# A nanobody against the DnaA C-terminal domain

The target is a chromosomal replication initiator DnaA C-terminal domain-containing protein from Bacteroidales.

Target sequence: MIMINEVSKKTGIPVNDLLGKSRKHEVSCVRQLYYKLLKEKTGFSTAKVAELCSRNHATVLYGIRKVNDMLQIGDKYAVRMWNKIKDLEA

Starting nanobody, numbered sequentially along the chain: QVQLVESGGGLVQAGGSLRLSCAASGYSLSNYNVGWFRQAPGKEREGVAAMFRRLGVILYADSVKGRFTISRDKGKNTVYLQMDSLKPEDTATYYCAARRLGSVGFSFAQWGQGTQVTVSS

Computed backbone of the complex, before any changes:
């Protein structure tokens, strides 16, 4: 999984939780920010991101839309976590 | 600013091969992520192959994996896309793209004008 170790280190969310299906708010938020990071840093399709993450394409699309909305409204947790990972280099 | 010029496109029979070249001028690509994208009429542009230097990985679209190979020639400041076993569905305009490491933003920012690849049955 590309970049996942760096995301885990920066956010404190274990790799297993990022790869898993936990519905805890903090875990879900960082997992969806990871989808956003991959989409933006690679420039590839959301379908490719879903393949890289072994997720359903609709799940990745929804996740990216949700965290974009959370960042737009200034959700404190989403903003803090995004600021920790947004400058990771691919 | 990097100026990118693609070449090597053309008409080829299904099963054939082409090699696309992307020459950069003005600056060295040594600190850039580079890639190839394509767009067929009526479709969105899609990533085909890209080299991510910090991570040391190369990504391919599933539809081209095993058939296409991205490479670069350090001495010529040039990126290549070797396309083998071409299929009619590979018909598209192919674009070279680049993004400087450490630059602001999220996706490839510099784009060539494109070269047409047409694969006939």
């Amino acid at each position: 999984m590309i970049m996942i170790n760096e995301v885990s280190k920066k956010t404190g969310i274990p790799v297993n939780d990022l790869l898993g299906k936990s519905r805890k708010h903090e875990v879900s938020c960082v997992r969806q920010l990871y989808y956003k990071l991959l989409k933006e840093k690679t420039g590839f399709s959301t379908a490719k991101v879903a393949e890289l993450c072994s997720r359903n394409h609709a799940t990745v699309l929804y996740g990216i839309r949700k965290v974009n909305d959370m960042l737009q409204i200034g959700d404190k947790y989403a903003v803090r976590m995004w600021n920790k990972i947004k400058d990771l280099e691919a | 600013q990097v100026q990118l010029v693609e070449s090597g496109g053309g008409l080829v029979q299904a099963g054939g091969s082409l090699r696309l070249s992307c020459a950069a001028s003005g600056y060295s690509l040594s600190n850039y992520n580079v890639g190839w994208f394509r767009q067929a009429p009526g479709k969105e542009r899609e990533g085909v192959a890209a080299m991510f230097r910090r991570l040391g990985v190369i990504l391919y679209a599933d539809s081209v994996k095993g058939r296409f190979t991205i490479s670069r020639d350090k001495g010529k400041n040039t990126v290549y896309l070797q396309m083998d076993s071409l299929k009619p569905e590979d018909t598209a305009t192919y674009y070279c793209a680049a993004r400087r490491l450490g630059s602001v933003g999220f996706s490839f920012a510099q784009w060539g004008q494109g070269t047409q690849v047409t694969v006939s049955s």

Nothing here was tested in the laboratory: all structures and effects on binding are a model's predictions.

## CDR2 and CDR3 around target residues 40–44

The first candidate combines F52A and F106Y, and by the score it is inferior to the parent sequence, here the starting nanobody. In the parent, F52 of CDR2 rests against target T42 and A90, while F106 of CDR3 lies on target E40, K41 and W82. Alanine removes one ring and tyrosine adds a hydroxyl to the other. The model cannot place the mutant reliably, and the two effects cannot be separated.

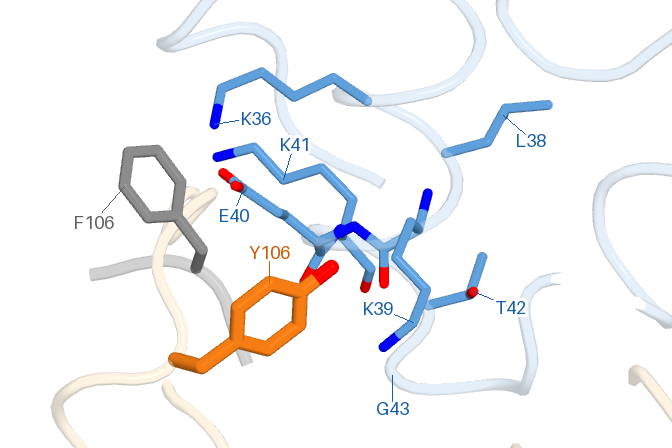
F106Y near target E40, K41 and T42, with the variant laid onto the parent's pose; the old side chain is gray, the new one orange and target residues blue. Throughout, dashed lines are the polar contacts of just the one model drawn; the discussion ignores those that don't recur across predictions.

F106I alone scores level with the parent sequence, which is retained. Isoleucine keeps the contact with target E40 but gives up K41 and W82. The ring's wider reach therefore seems to contribute little.

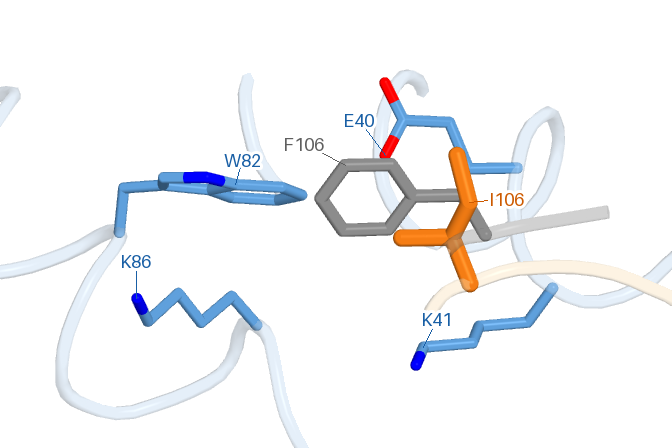
F106I with target E40, K41, W82 and K86.

With L59D, the candidate is inferior. L59 of CDR2 sits against target T42, F44 and L52, a largely nonpolar patch, and with aspartate in its place no dependable binding arrangement emerges. The likely cause is that a short, charged side chain loses the hydrophobic contact and is costly to strip of water.

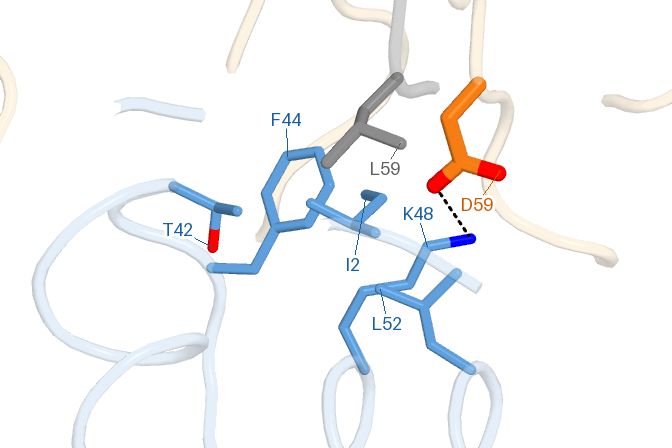
L59D among target I2, T42, F44, K48 and L52.

Pairing F52M with G105Q also gives an inferior score. Methionine replaces the flat ring on target T42 and A90 with a flexible chain, and glutamine adds bulk where CDR3 only grazes target K41. The predicted complex is too uncertain to show which change matters.

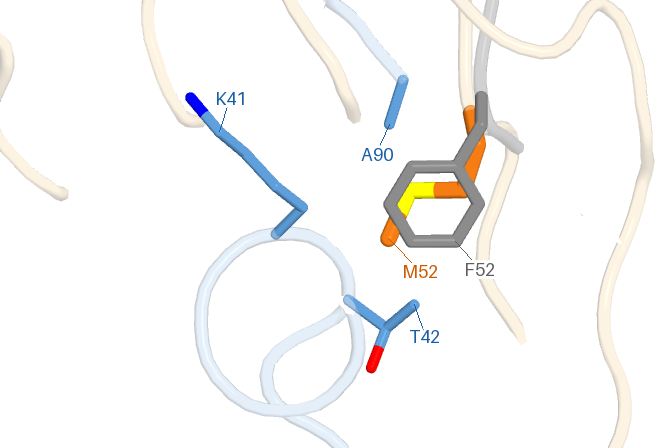
F52M near target K41, T42 and A90, with the variant laid onto the parent's pose.

The candidate carrying L59Y and G102N is inferior to the parent sequence, and its position on the target is unresolved. Tyrosine may be too large for leucine's place beside target F44 and L52. Alternatively, asparagine may disturb the stretch of CDR3 where the backbone of G102 hydrogen-bonds to target E89.

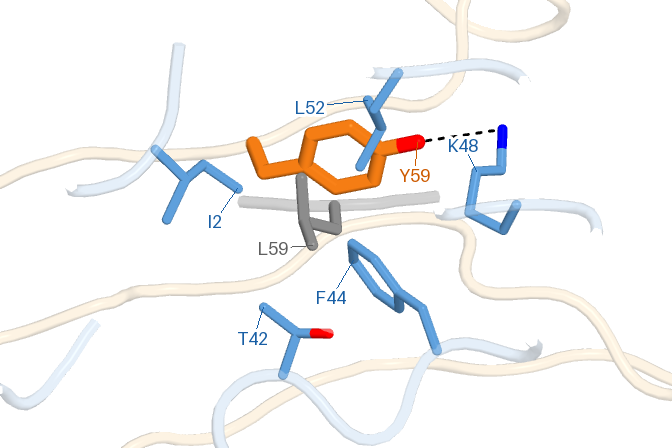
L59Y among target I2, T42, F44, K48 and L52.

## The loops facing the target's C-terminus and residue 40

N33W with R54K proves inferior by the score. In the parent, N33 of CDR1 just brushes target A90, while R54 of CDR2 lies against target E89 and forms a backbone-to-backbone hydrogen bond with A90. Lysine preserves the charge, so the bulky tryptophan is the more natural suspect, but the model offers no trustworthy complex in which to check.

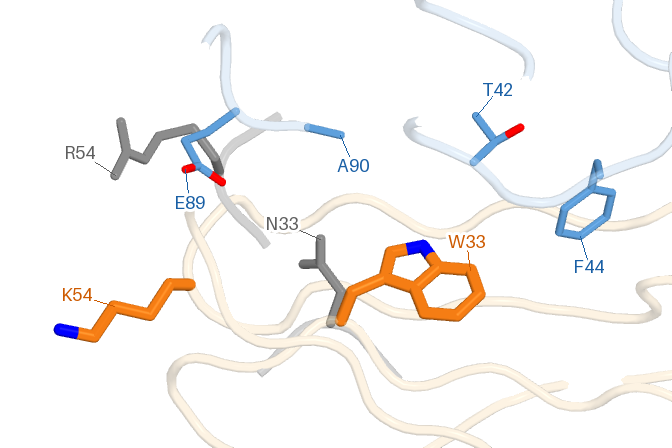
R54K and N33W near target T42, F44, E89 and A90, with the variant laid onto the parent's pose.

Two CDR3 mutations, L101I and S107Y, together yield an inferior candidate that cannot be docked with confidence. The original residues make only glancing contact, L101 with target E89 and S107 with target E40, so lost packing hardly explains the result. Branching near the backbone at 101 or a large ring at 107 might alter the loop's shape.

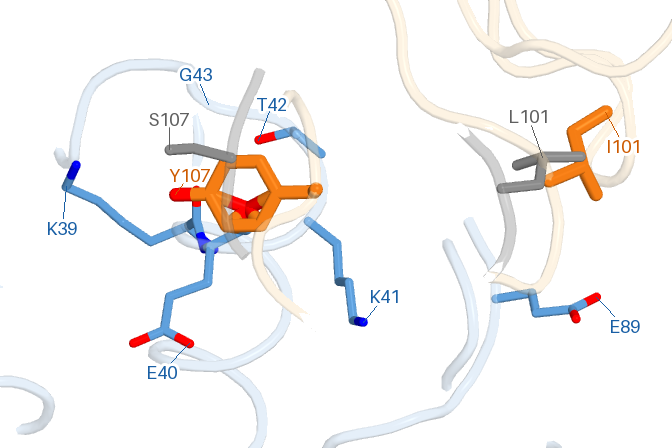
S107Y and L101I with target E40, K41, T42 and E89.

The score is again inferior for A50T with F106Y. The methyl group of A50, in CDR2, meets target F44, and threonine brings both bulk and polarity to that spot. Tyrosine again replaces the ring lying on target E40, K41 and W82. The mutant's placement is uncertain, and neither change can be singled out.

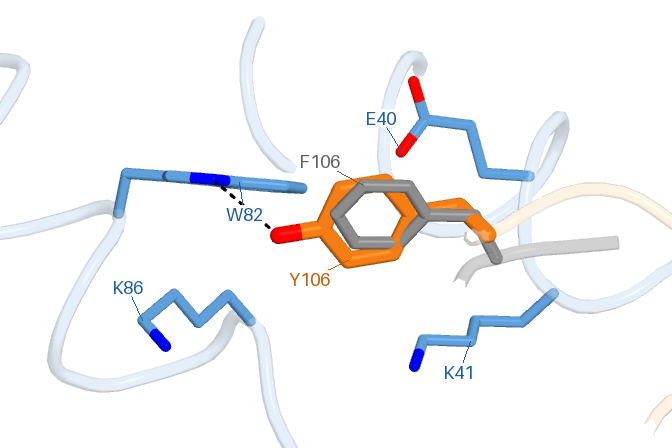
F106Y beside target E40, K41, W82 and K86.

L55F and S107K make a candidate inferior to the parent sequence. L55 of CDR2 bridges the two ends of the target chain, touching I2, M3 and A90 and bonding to the A90 backbone. A rigid ring may fit there poorly, or lysine at 107 may be unwelcome near target K41 despite the neighboring E40. No reliable structure is available to decide.

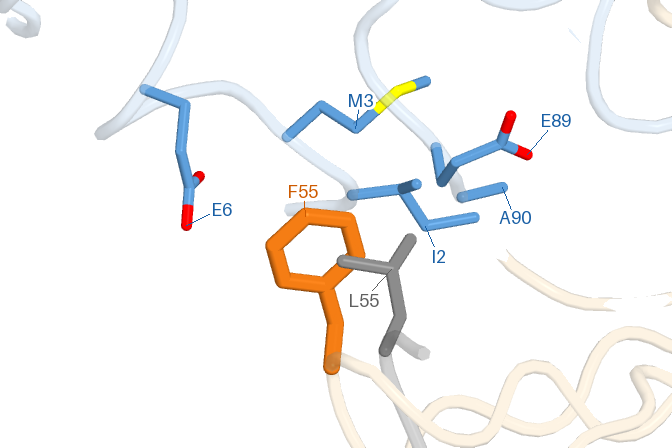
L55F with target I2, M3, E6, E89 and A90.

## CDR2 against target T42, F44 and A90

The combination of F52S and R54N is inferior by the score, and leaves the model unsure where the nanobody sits. Serine cannot cover target T42 and A90 as the ring does, and asparagine removes a long, positive side chain from beside target E89. All three candidates lacking a ring at 52 have lost ground, although each carries a second mutation.

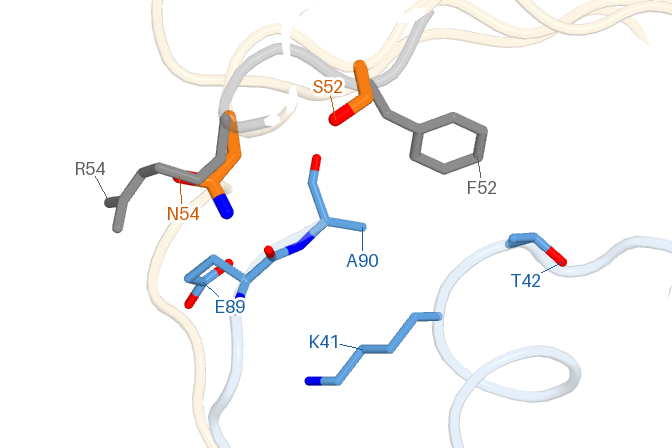
F52S and R54N near target K41, T42, E89 and A90, with the variant laid onto the parent's pose.

F52Y is superior by the score and becomes the parent sequence. The ring still lies on target T42 and A90, and the side chain now also hydrogen-bonds to the backbone of T42. Because this mutation stands alone, the gain belongs to it. Tyrosine appears to suit the site by preserving the packing while bringing a hydroxyl within reach of a polar partner.

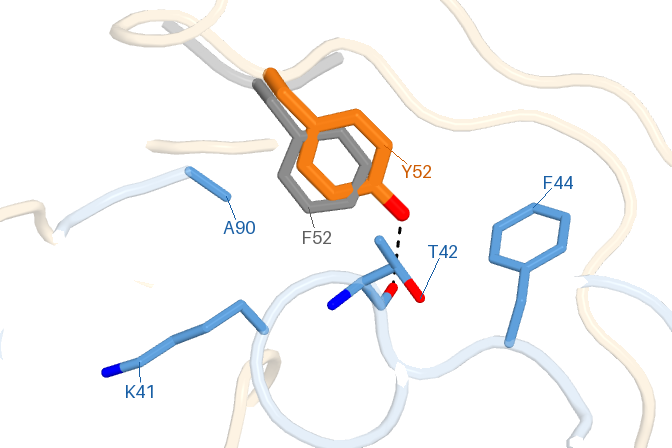
F52Y with target K41, T42, F44 and A90.

Adding R54K and F106T produces a superior candidate, and both mutations are carried forward. K54 keeps the contact with target E89 and the backbone bond to A90, though it packs less on A90 than arginine does. F106 only skims target E40 in the Y52 parent, whereas T106 settles against it. These modest shifts do not clearly explain the gain or assign it to either mutation. They do show that lysine is tolerated at 54 and that 106 needs no ring.

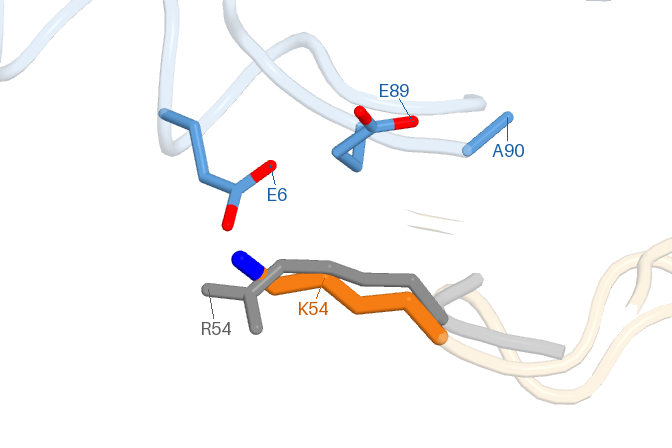
R54K beside target E6, E89 and A90.

A50L, on its own, is far inferior to the new parent sequence. Alanine fits against target F44, but with leucine the model finds no convincing complex. Both residues are hydrophobic, so size is the probable cause: there seems to be room for little more than a methyl group.

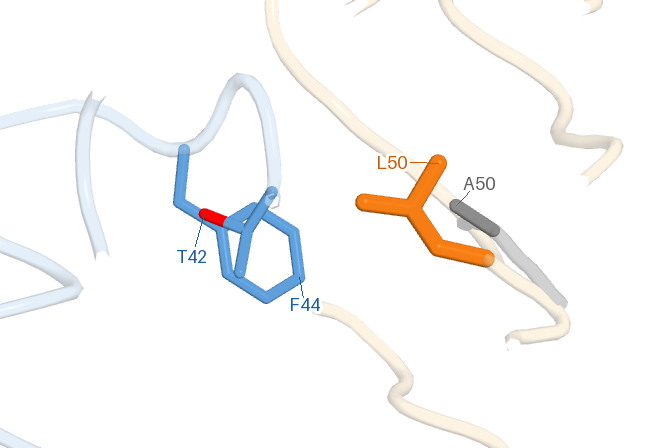
A50L next to target T42 and F44.

For L59M with T106Y, the score is inferior. In this parent, L59 touches target I2, T42, F44 and L52. Methionine keeps T42 and F44, but exchanges the nonpolar I2 and L52 for K48. Y106 reaches target W82 and K86 as well as E40, yet this broader contact brings no net benefit. Poorer filling of the nonpolar patch is a plausible explanation, though the mutations are not tested apart.

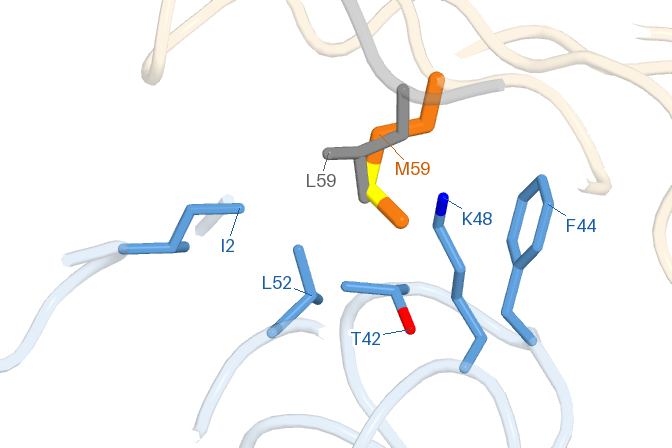
L59M among target I2, T42, F44, K48 and L52.

## CDR3 at target residues 86–90, and the CDR2 contacts beside it

R99G together with G102R is superior by the score, and this candidate takes over as the parent sequence. R99 forms a salt bridge with target E89 but also lies near the like charge of target K41; G99 has no persistent contact. At 102, glycine's backbone bond to E89 gives way to an arginine that packs against target D87 and E89, forms salt bridges with both, and hydrogen-bonds to the D87 backbone.

The rest of the loop adjusts. L101 gains a backbone-to-backbone bond with target A90, the S103 backbone bonds to target K41, and V104 meets target K86, while T106 leaves target E40. In effect, the positive charge moves from a mixed environment to an acidic one. That probably helps, as may the flexibility of G99, but the credit belongs to the pair.

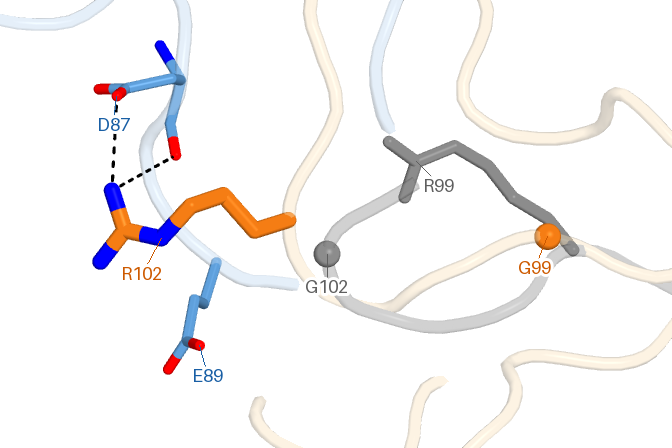
G102R and R99G with target D87 and E89.

The candidate with Y52F and R102P is inferior. F52 still packs on target T42 and A90, and adds F44, but cannot hydrogen-bond to the T42 backbone. Proline makes only slight contact with target E89 and loses both salt bridges. L59 also slips off target I2, and L101 loses its bond to A90. S103 switches from target K41 to E89 and G105 bonds to K41, apparently without making up the difference. The result agrees with the earlier gains at 52 and 102, without showing which loss costs more.

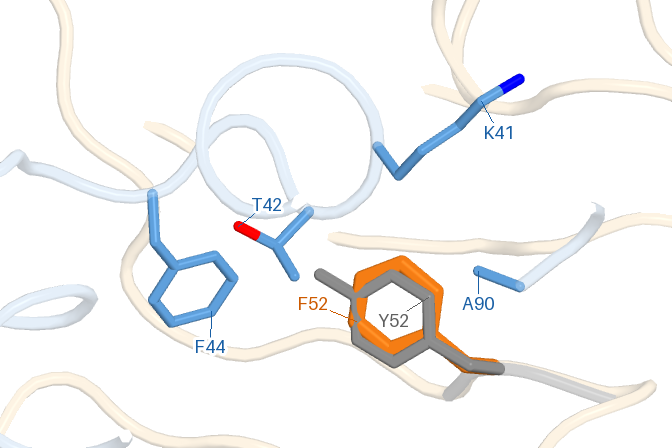
Y52F with target K41, T42, F44 and A90.

A50F with S107V scores as far inferior, and the nanobody is modelled in a different pose. F50 lies on target D69, Q72 and I73, away from F44. In the parent, S107 hydrogen-bonds to the backbones of target E40 and K41 and packs on K41, whereas V107 holds no lasting contact. Crowding at 50 would fit the A50L result, although losing the serine hydroxyl may contribute.

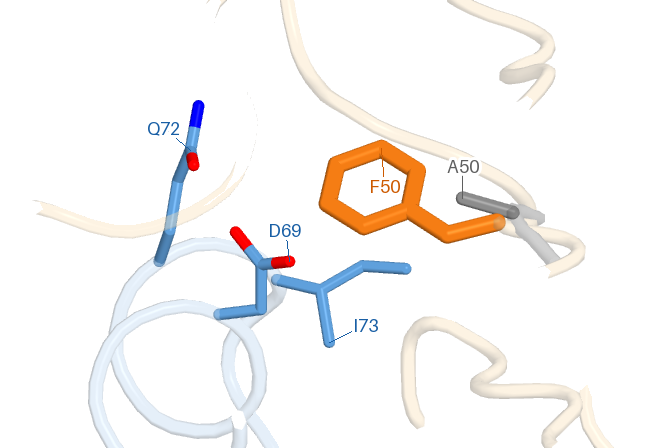
A50F with target D69, Q72 and I73, with the old binder laid onto the new pose.

Introducing L101W and G105Y leaves the candidate far inferior by the score, with no well-defined complex. The parent's L101 bonds to target A90 through its backbone, and G105 only just reaches target E40. Neither relies on side-chain packing against the target, and two large rings may prevent CDR3 from adopting the shape its hydrogen bonds require.

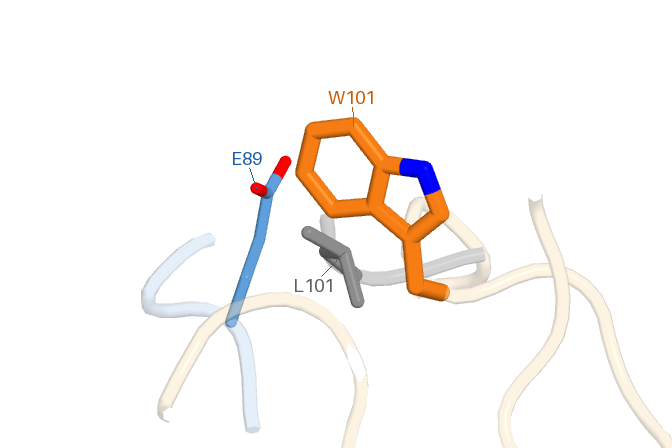
L101W near target E89.

V104I is neither superior nor inferior to any clear degree, so the parent sequence stands. Isoleucine touches target K86 and D87 just as valine does, and its extra carbon finds no new partner.

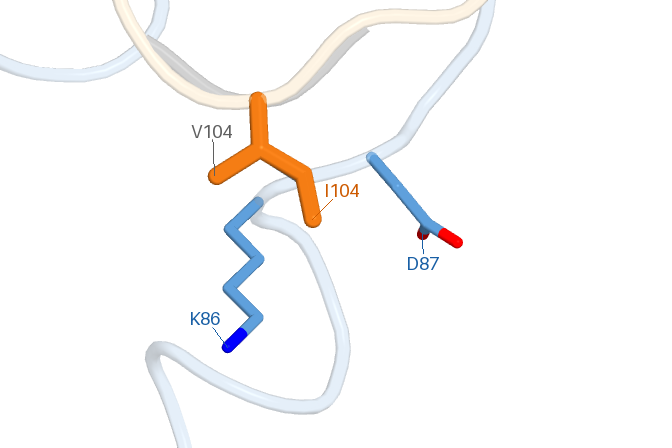
V104I against target K86 and D87.

## The interface as a whole

The best design carries F52Y, R54K, R99G, G102R and F106T. By the score it is far superior to the starting nanobody, although its predicted interface is only moderately confident.

Final sequence: QVQLVESGGGLVQAGGSLRLSCAASGYSLSNYNVGWFRQAPGKEREGVAAMYRKLGVILYADSVKGRFTISRDKGKNTVYLQMDSLKPEDTATYYCAAGRLRSVGTSFAQWGQGTQVTVSS

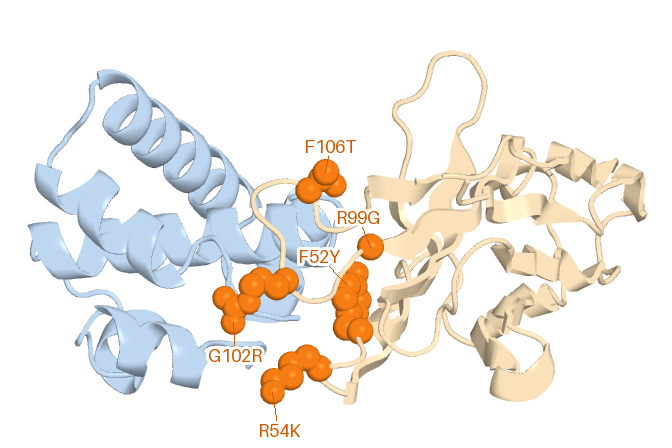
The final complex, with the target pale blue, the binder pale orange and side chains that differ from the start as orange spheres.

The predictions favor a close-fitting CDR2 over the target's nonpolar surface: a small alanine at 50 against F44, leucine at 59 on I2, T42, F44 and L52, and tyrosine at 52 to cover T42 and A90 while bonding to the T42 backbone. Binder K54 and L55 hold the backbone of target A90, with L55 also covering I2 and M3. The framework contacts, F37 on target G43 and Y60 and D62 with target K48, persist but are untested by mutation.

In CDR3, the predictions favor arginine at 102, facing target D87 and E89, together with glycine at 99. The bonds from binder L101 to target A90, S103 to target K41, and S107 to target E40 and K41 appear worth preserving. Position 104 accepts valine or isoleucine, and 106 does not need an aromatic side chain.

The clearest things to avoid, according to the model, are bulk at 50 and a negative charge at 59. Paired mutations also argue, less firmly, against removing the ring at 52, placing proline at 102, or crowding 101, 105 and 107 with large side chains.